Scientist: The target is sulfite reductase from Shewanella. Its sequence is: MMKMRVIAVIAAGLFSVATQAADGEAIYNKSCMFCHASGVGGAPRAHDEAAWKSLMDKGMPSLLQAVKEGKGNMPPKAMCSSCSDDDYKASIEFMAKKKAK

The starting design is a helical minibinder of 78 residues: QSFWEKRREPMIKILEWVLRRERKYQRLVREGKATEEDRRKLRSAKKMLEDFREFLEELLKEYPDDKTLREVYEKYLQ

Folding the sequences together gives this model.
């Protein structure tokens, strides 16, 4: 007399919550480009290596504070109410990189 | 949908912010209440609008058929 034990194998689905890295170019194109592409209002031009080296030497915390509070002709938060600190950091890093022509 | 059409609203938000600043400080000057700092901020806002005008004029040379760029230029910068 064979009694089969039905072992319910609960396959725990691995729900991989992929953390999405901030897309610095996308944030730049949405919120930063209008001033930083051409230097509107004295904005340091994106990918100007000398200008951004000087800025990056101040440290990321200082740059994040400046973007969030606004500075000179840069509006507070770059007019991006939905941007996180990681979004701003990614956009700053994108602008600070020298870009091949 | 063009690259510029997708960015119409952010572009307008920035332009409206600069225009509100220019109007604020221009009113202070007109009313005789402007400090030297207010006059400096007015000059800065006017320069920023001029820079935006030049930028959009260059974009319109490159994208002459883009309706979003033309609409923004004509409404805010002309």
């Amino acid at each position: 007399m064979m009694k089969m034990r039905v072992i319910a194998v609960i396959a725990a689905g691995l729900f991989s919550v992929a953390t999405q890295a901030a897309d610095g170019e996308a944030i730049y194109n949405k919120s930063c480009m209008f001033c930083h592409a051409s230097g509107v209002g004295g904005a340091p031009r994106a990918h100007d290596e000398a200008a951004w080296k000087s800025l990056m030497d101040k440290g990321m915390p200082s740059l994040l504070q400046a973007v969030k509070e606004g500075k000179g002709n840069m509006p507070p938060k770059a007019m991006c109410s939905s941007c996180s600190d990681d979004d701003y950091k990614a956009s700053i890093e994108f602008m600070a990189k020298k870009k091949a022509k | 949908q063009s690259f510029w059409e997708k960015r119409r609203e952010p572009m307008i938000k920035i332009l409206e912010w600069v225009l509100r600043r220019e109007r604020k400080y221009q009113r202070l000057v007109r009313e005789g209440k402007a400090t030297e700092e207010d006059r400096r901020k007015l000059r800065s806002a006017k320069k920023m609008l001029e820079d935006f005008r030049e930028f959009l004029e260059e974009l319109l040379k490159e994208y002459p058929d883009d309706k979003t760029l033309r609409e923004v230029y004509e409404k805010y910068l002309q």

What is the site like?

Colleague: A helical stretch of the target offers the hydrophobic M33 and F34, while nearby loops supply V40, G41 and the polar N73. The binder meets them with its first two helices. All structures and outcomes here are computed, not measured.

Scientist: The first round changes the binder by P10D/D51I. What happens?

Colleague: P10 rests against target F34, while D51 touches target V40 and hydrogen-bonds to the G41 backbone. Computed binding goes down sharply, and no reliable pose emerges. Isoleucine cannot make that side-chain bond, which may matter, though the new charge near F34 could also contribute.

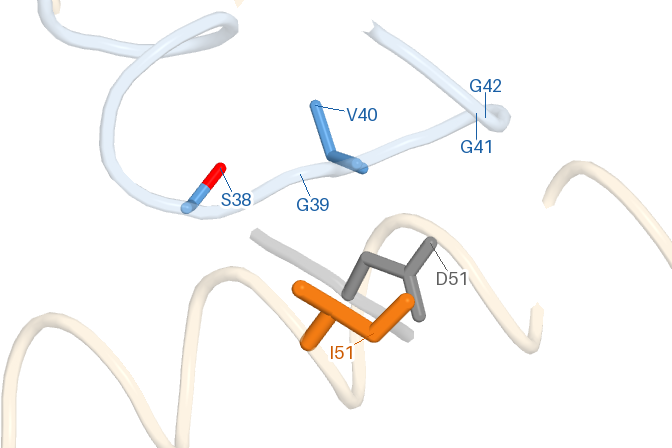
D51I beside target residues S38 to G42, with the old side chain gray, the new one orange and the target blue. Each close-up shows one of several predicted models, with close polar atoms joined by dashes; the discussion ignores those that don't recur across predictions.

Scientist: What about M48L/D51L?

Colleague: In helix 2, M48 lies against target V40, G41 and N73, next to D51 and its backbone bond. The pair underperforms badly in silico and cannot be placed with confidence. Two leucines probably leave the loop's polar backbone without a partner.

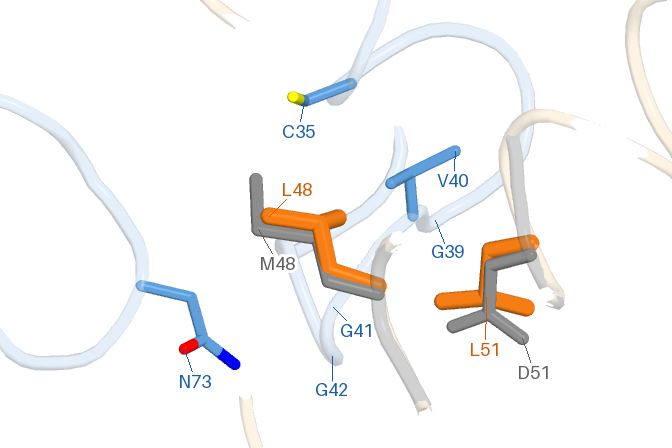
M48L/D51L overlaid on the earlier pose, near target V40, G41 and N73.

Scientist: And F3V/I14N, in helix 1?

Colleague: F3 contacts target N29 and M33, and I14 contacts target F34. These changes are expected to reduce affinity. V3 has no lasting contact, and N14 only grazes the patch around F34. Binder R7 and F55 gain contact with target M33, but apparently cannot replace the lost hydrophobic packing.

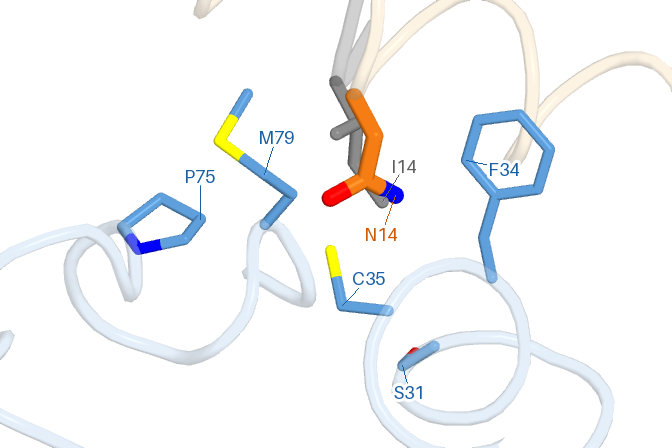
I14N with target S31, F34, C35, P75 and M79.

Scientist: How does M11L/K13W fare?

Colleague: M11 sits on target F34, and K13 just brushes target M79. Computed binding goes down. L11 still meets F34, and W13 reaches target P75 and M79. However, binder I14 shifts from F34 to P75, and binder W17 loses M79, so the added ring may be displacing useful neighbours.

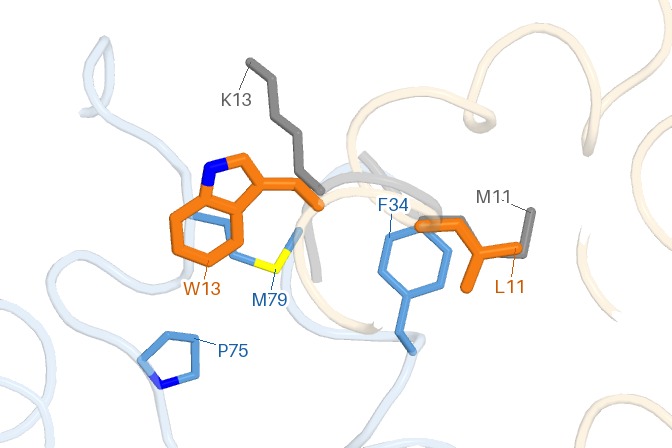
M11L/K13W with target F34, P75 and M79.

Scientist: What follows from R21Y/S44T?

Colleague: R21 lightly touches target G72 and N73, and S44 hydrogen-bonds to that asparagine. The pair is predicted to destabilize the complex severely, leaving no dependable pose. This polar loop may lack room for an aromatic ring or for threonine's extra methyl.

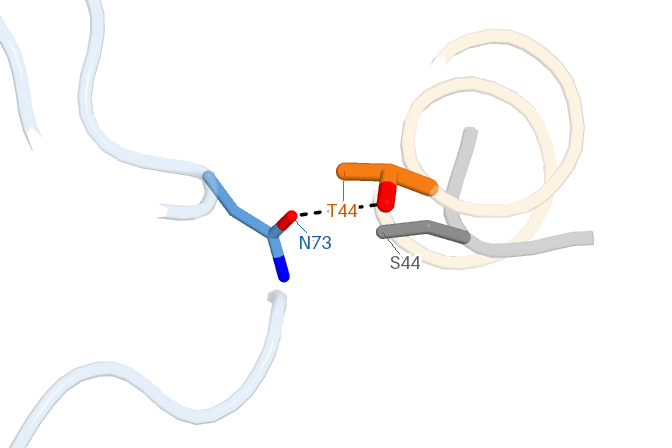
S44T beside target N73.

Scientist: Next is P10E/M48Q.

Colleague: P10 still leans on target F34, and M48 on target V40, G41 and N73. This variant outperforms the start in silico and becomes the working design. E10 meets target K30, while Q48 keeps G41 and N73 and hydrogen-bonds to the N73 backbone. Binder L15 and L56 also reach F34. Either charge pairing or the new bond could explain the gain.

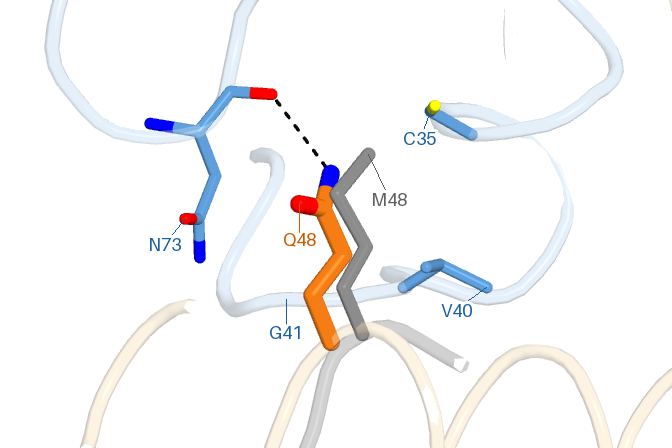
M48Q with target C35, V40, G41 and N73.

Scientist: What does K41E/K67P do on top of that?

Colleague: Neither lysine, in helices 2 and 3 respectively, has a steady partner on the target. The changes are expected to enhance affinity, and both carry forward. E41 only skims target G72, and P67 makes no lasting contact, so the contacts don't explain this result.

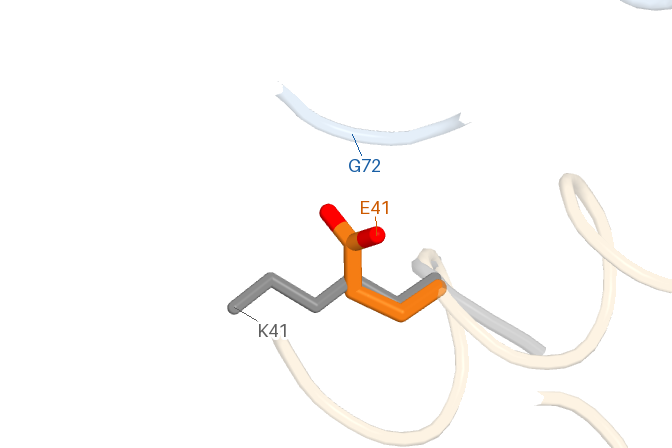
K41E near target G72.

Scientist: And F3I/W4K?

Colleague: Both aromatic rings cover target M33, with F3 also against target N29. Computed binding drops steeply, with no trustworthy pose. Methionine packs well against rings, and a branched isoleucine and charged lysine probably cover it poorly.

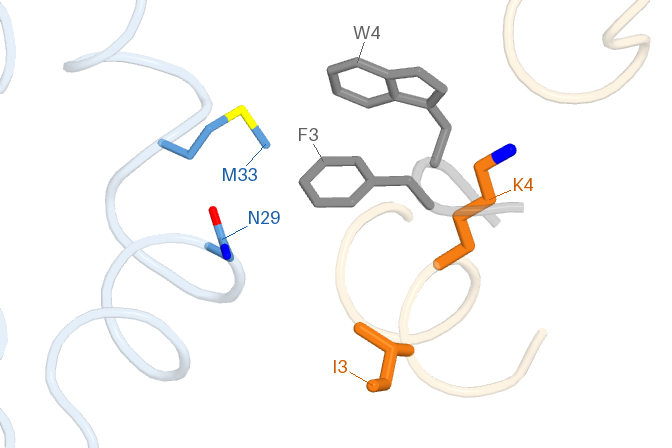
F3I/W4K overlaid on the earlier pose, beside target N29 and M33.

Scientist: How about S44N/F52D, in helix 2?

Colleague: S44 hydrogen-bonds to target N73 through both backbone and side chain, and F52 nestles among target F34, C35 and V40. This is expected to reduce affinity greatly, and the binder finds no convincing position. A carboxylate in that hydrophobic patch is a likely cause, though the larger N44 may share the blame.

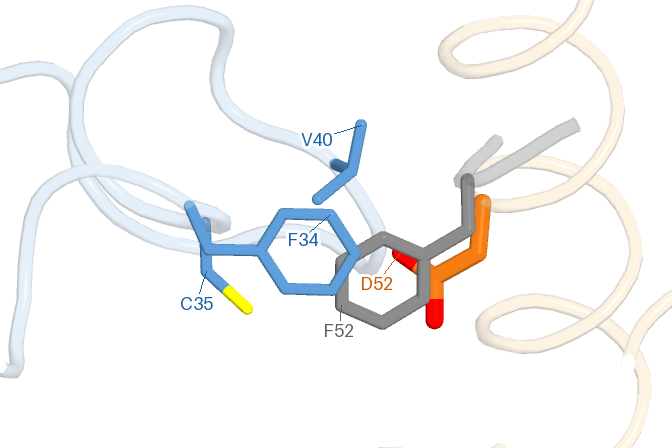
F52D among target F34, C35 and V40.

Scientist: What happens with F3L/R21T?

Colleague: F3 lies against target N29 and M33, and R21 now hydrogen-bonds to target N73 and the G72 backbone. The variant underperforms the working design by a wide margin in silico, and its placement is uncertain. Threonine is probably too short for those bonds, and leucine lacks phenylalanine's flat face.

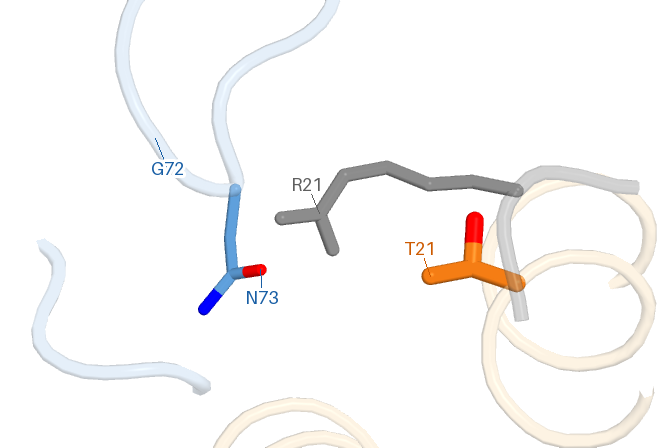
R21T with target G72 and N73.

Scientist: And M11I/D51Y?

Colleague: M11 touches target F34, while D51 engages target V40 and G41. The complex is predicted to be strongly destabilized, with no reliable pose to inspect. Tyrosine may be too bulky to mimic aspartate at the loop, and a beta-branched isoleucine may fit helix 1 less well.

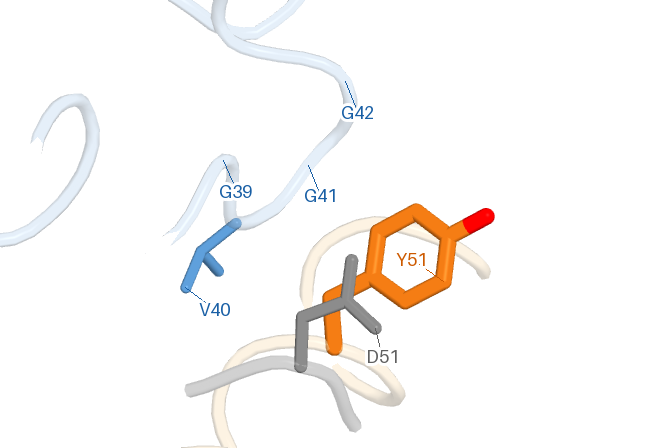
D51Y beside target G39, V40, G41 and G42.

Scientist: The next round is W17S/D51L.

Colleague: W17 spreads across target N73, M74, P75, P76 and M79, and D51 holds the target's G41 backbone. Computed binding falls a long way, and no clear arrangement emerges. The pair plausibly removes both a broad nonpolar surface and a polar anchor, though their costs cannot be separated.

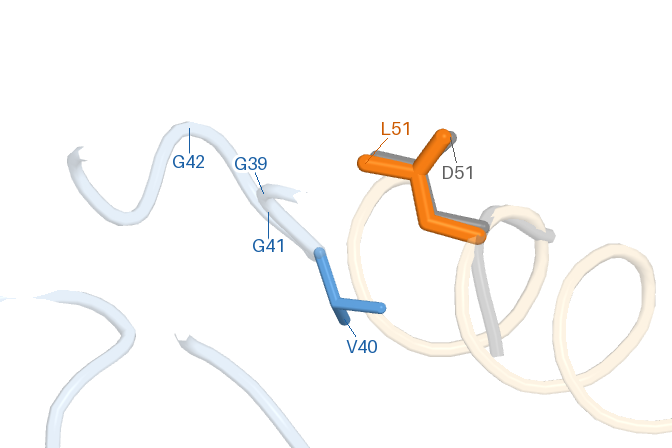
D51L overlaid on the earlier pose, near target G39 to G42.

Scientist: What of K13L/F55A?

Colleague: K13 scarcely reaches target M79, whereas F55 presses against target F34, S38 and V40. A large reduction in affinity is expected. L13 settles against M79, but A55 only brushes S38 and V40. Losing the ring probably costs more than the leucine returns.

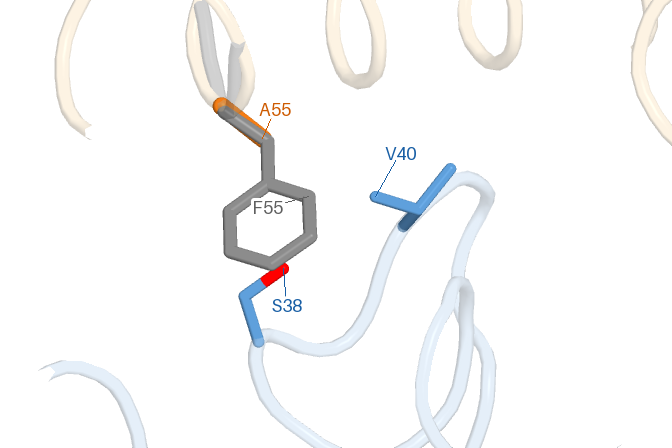
F55A near target S38 and V40, with the old binder overlaid on the new pose.

Scientist: And M11F/F55Y?

Colleague: Both old residues touch target F34, and F55 also meets target S38 and V40. The pair is predicted to stabilize the complex and joins the working design. F11 keeps F34, while Y55 retains only S38 and V40. Binder W4 and E10 gain contact with F34 as binder L15 and L56 lose it. Aromatic packing around F34 may improve, or tyrosine may suit the polar edge at S38.

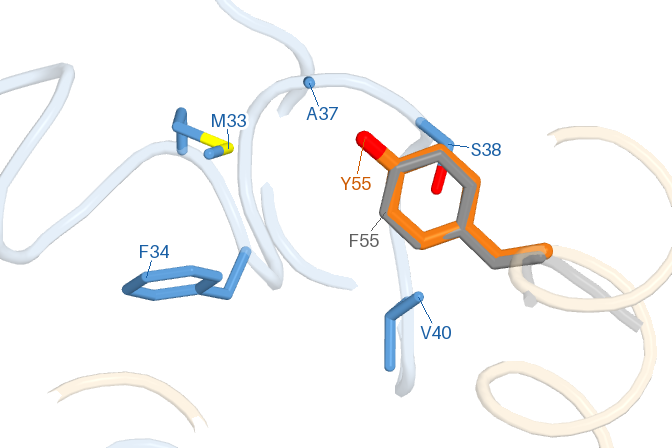
F55Y with target M33, F34, A37, S38 and V40.

Scientist: How does E10I/Q48S compare?

Colleague: E10 touches target K30 and F34, and Q48 contacts target G41 and bonds to the N73 backbone. This variant underperforms in silico. I10 lies against target K30 and S31, while S48 touches N73 without the bond. Despite extra contacts from binder R7 and K13, the lost charge or shorter reach probably matters more.

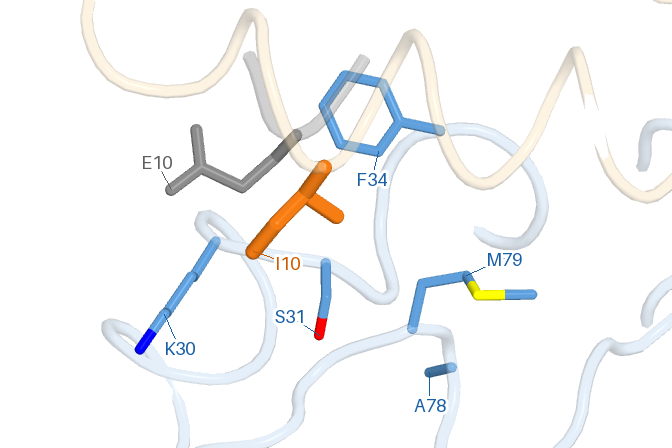
E10I with target K30, S31, F34, A78 and M79.

Scientist: What about E10D/R21L?

Colleague: E10 again sits by target K30 and F34, and R21 touches and hydrogen-bonds to target G72 and N73. Computed binding goes down drastically, without a credible pose. Leucine cannot supply arginine's bonds, and aspartate may be too short to stand in for glutamate.

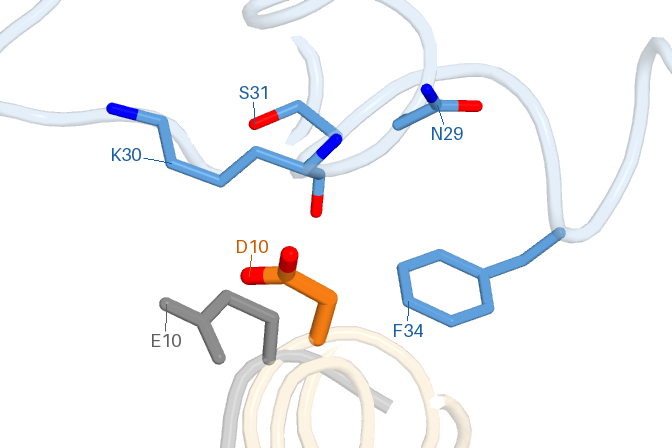
E10D overlaid on the earlier pose, near target N29, K30, S31 and F34.

Scientist: Which design comes out best overall?

Colleague: The one carrying P10E/M11F/K41E/M48Q/F55Y/K67P, which far outperforms the start in silico and has a confidently predicted interface. Its sequence is: QSFWEKRREEFIKILEWVLRRERKYQRLVREGKATEEDRRELRSAKKQLEDFREYLEELLKEYPDDPTLREVYEKYLQ

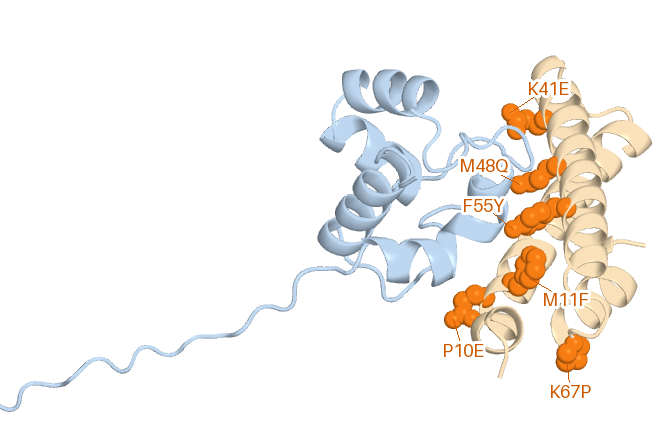
The final complex, with the target pale blue, the binder pale orange and side chains differing from the start as orange spheres.

Scientist: So what does this target want from a binder?

Colleague: The predictions favor an aromatic, hydrophobic centre with polar groups at the loops. Binder F3 and W4 cover target M33, and binder F11, I14 and F52 surround target F34. Binder W17 spans the target's P75 and M79 patch, and Y55 covers target S38 and V40.

Around that centre, they favor hydrogen-bonding side chains of suitable reach: binder D51 for the target's G41 backbone, and binder R21, S44 and Q48 for the target's N73 loop. Binder E10 offers an opposite charge to target K30, and R7, never changed, bonds to the target's N29 backbone.

They argue against shrinking the aromatic residues, putting charge into the hydrophobic centre, or replacing D51 and R21 with nonpolar or aromatic side chains. Since every round pairs two changes, each position's share remains an inference.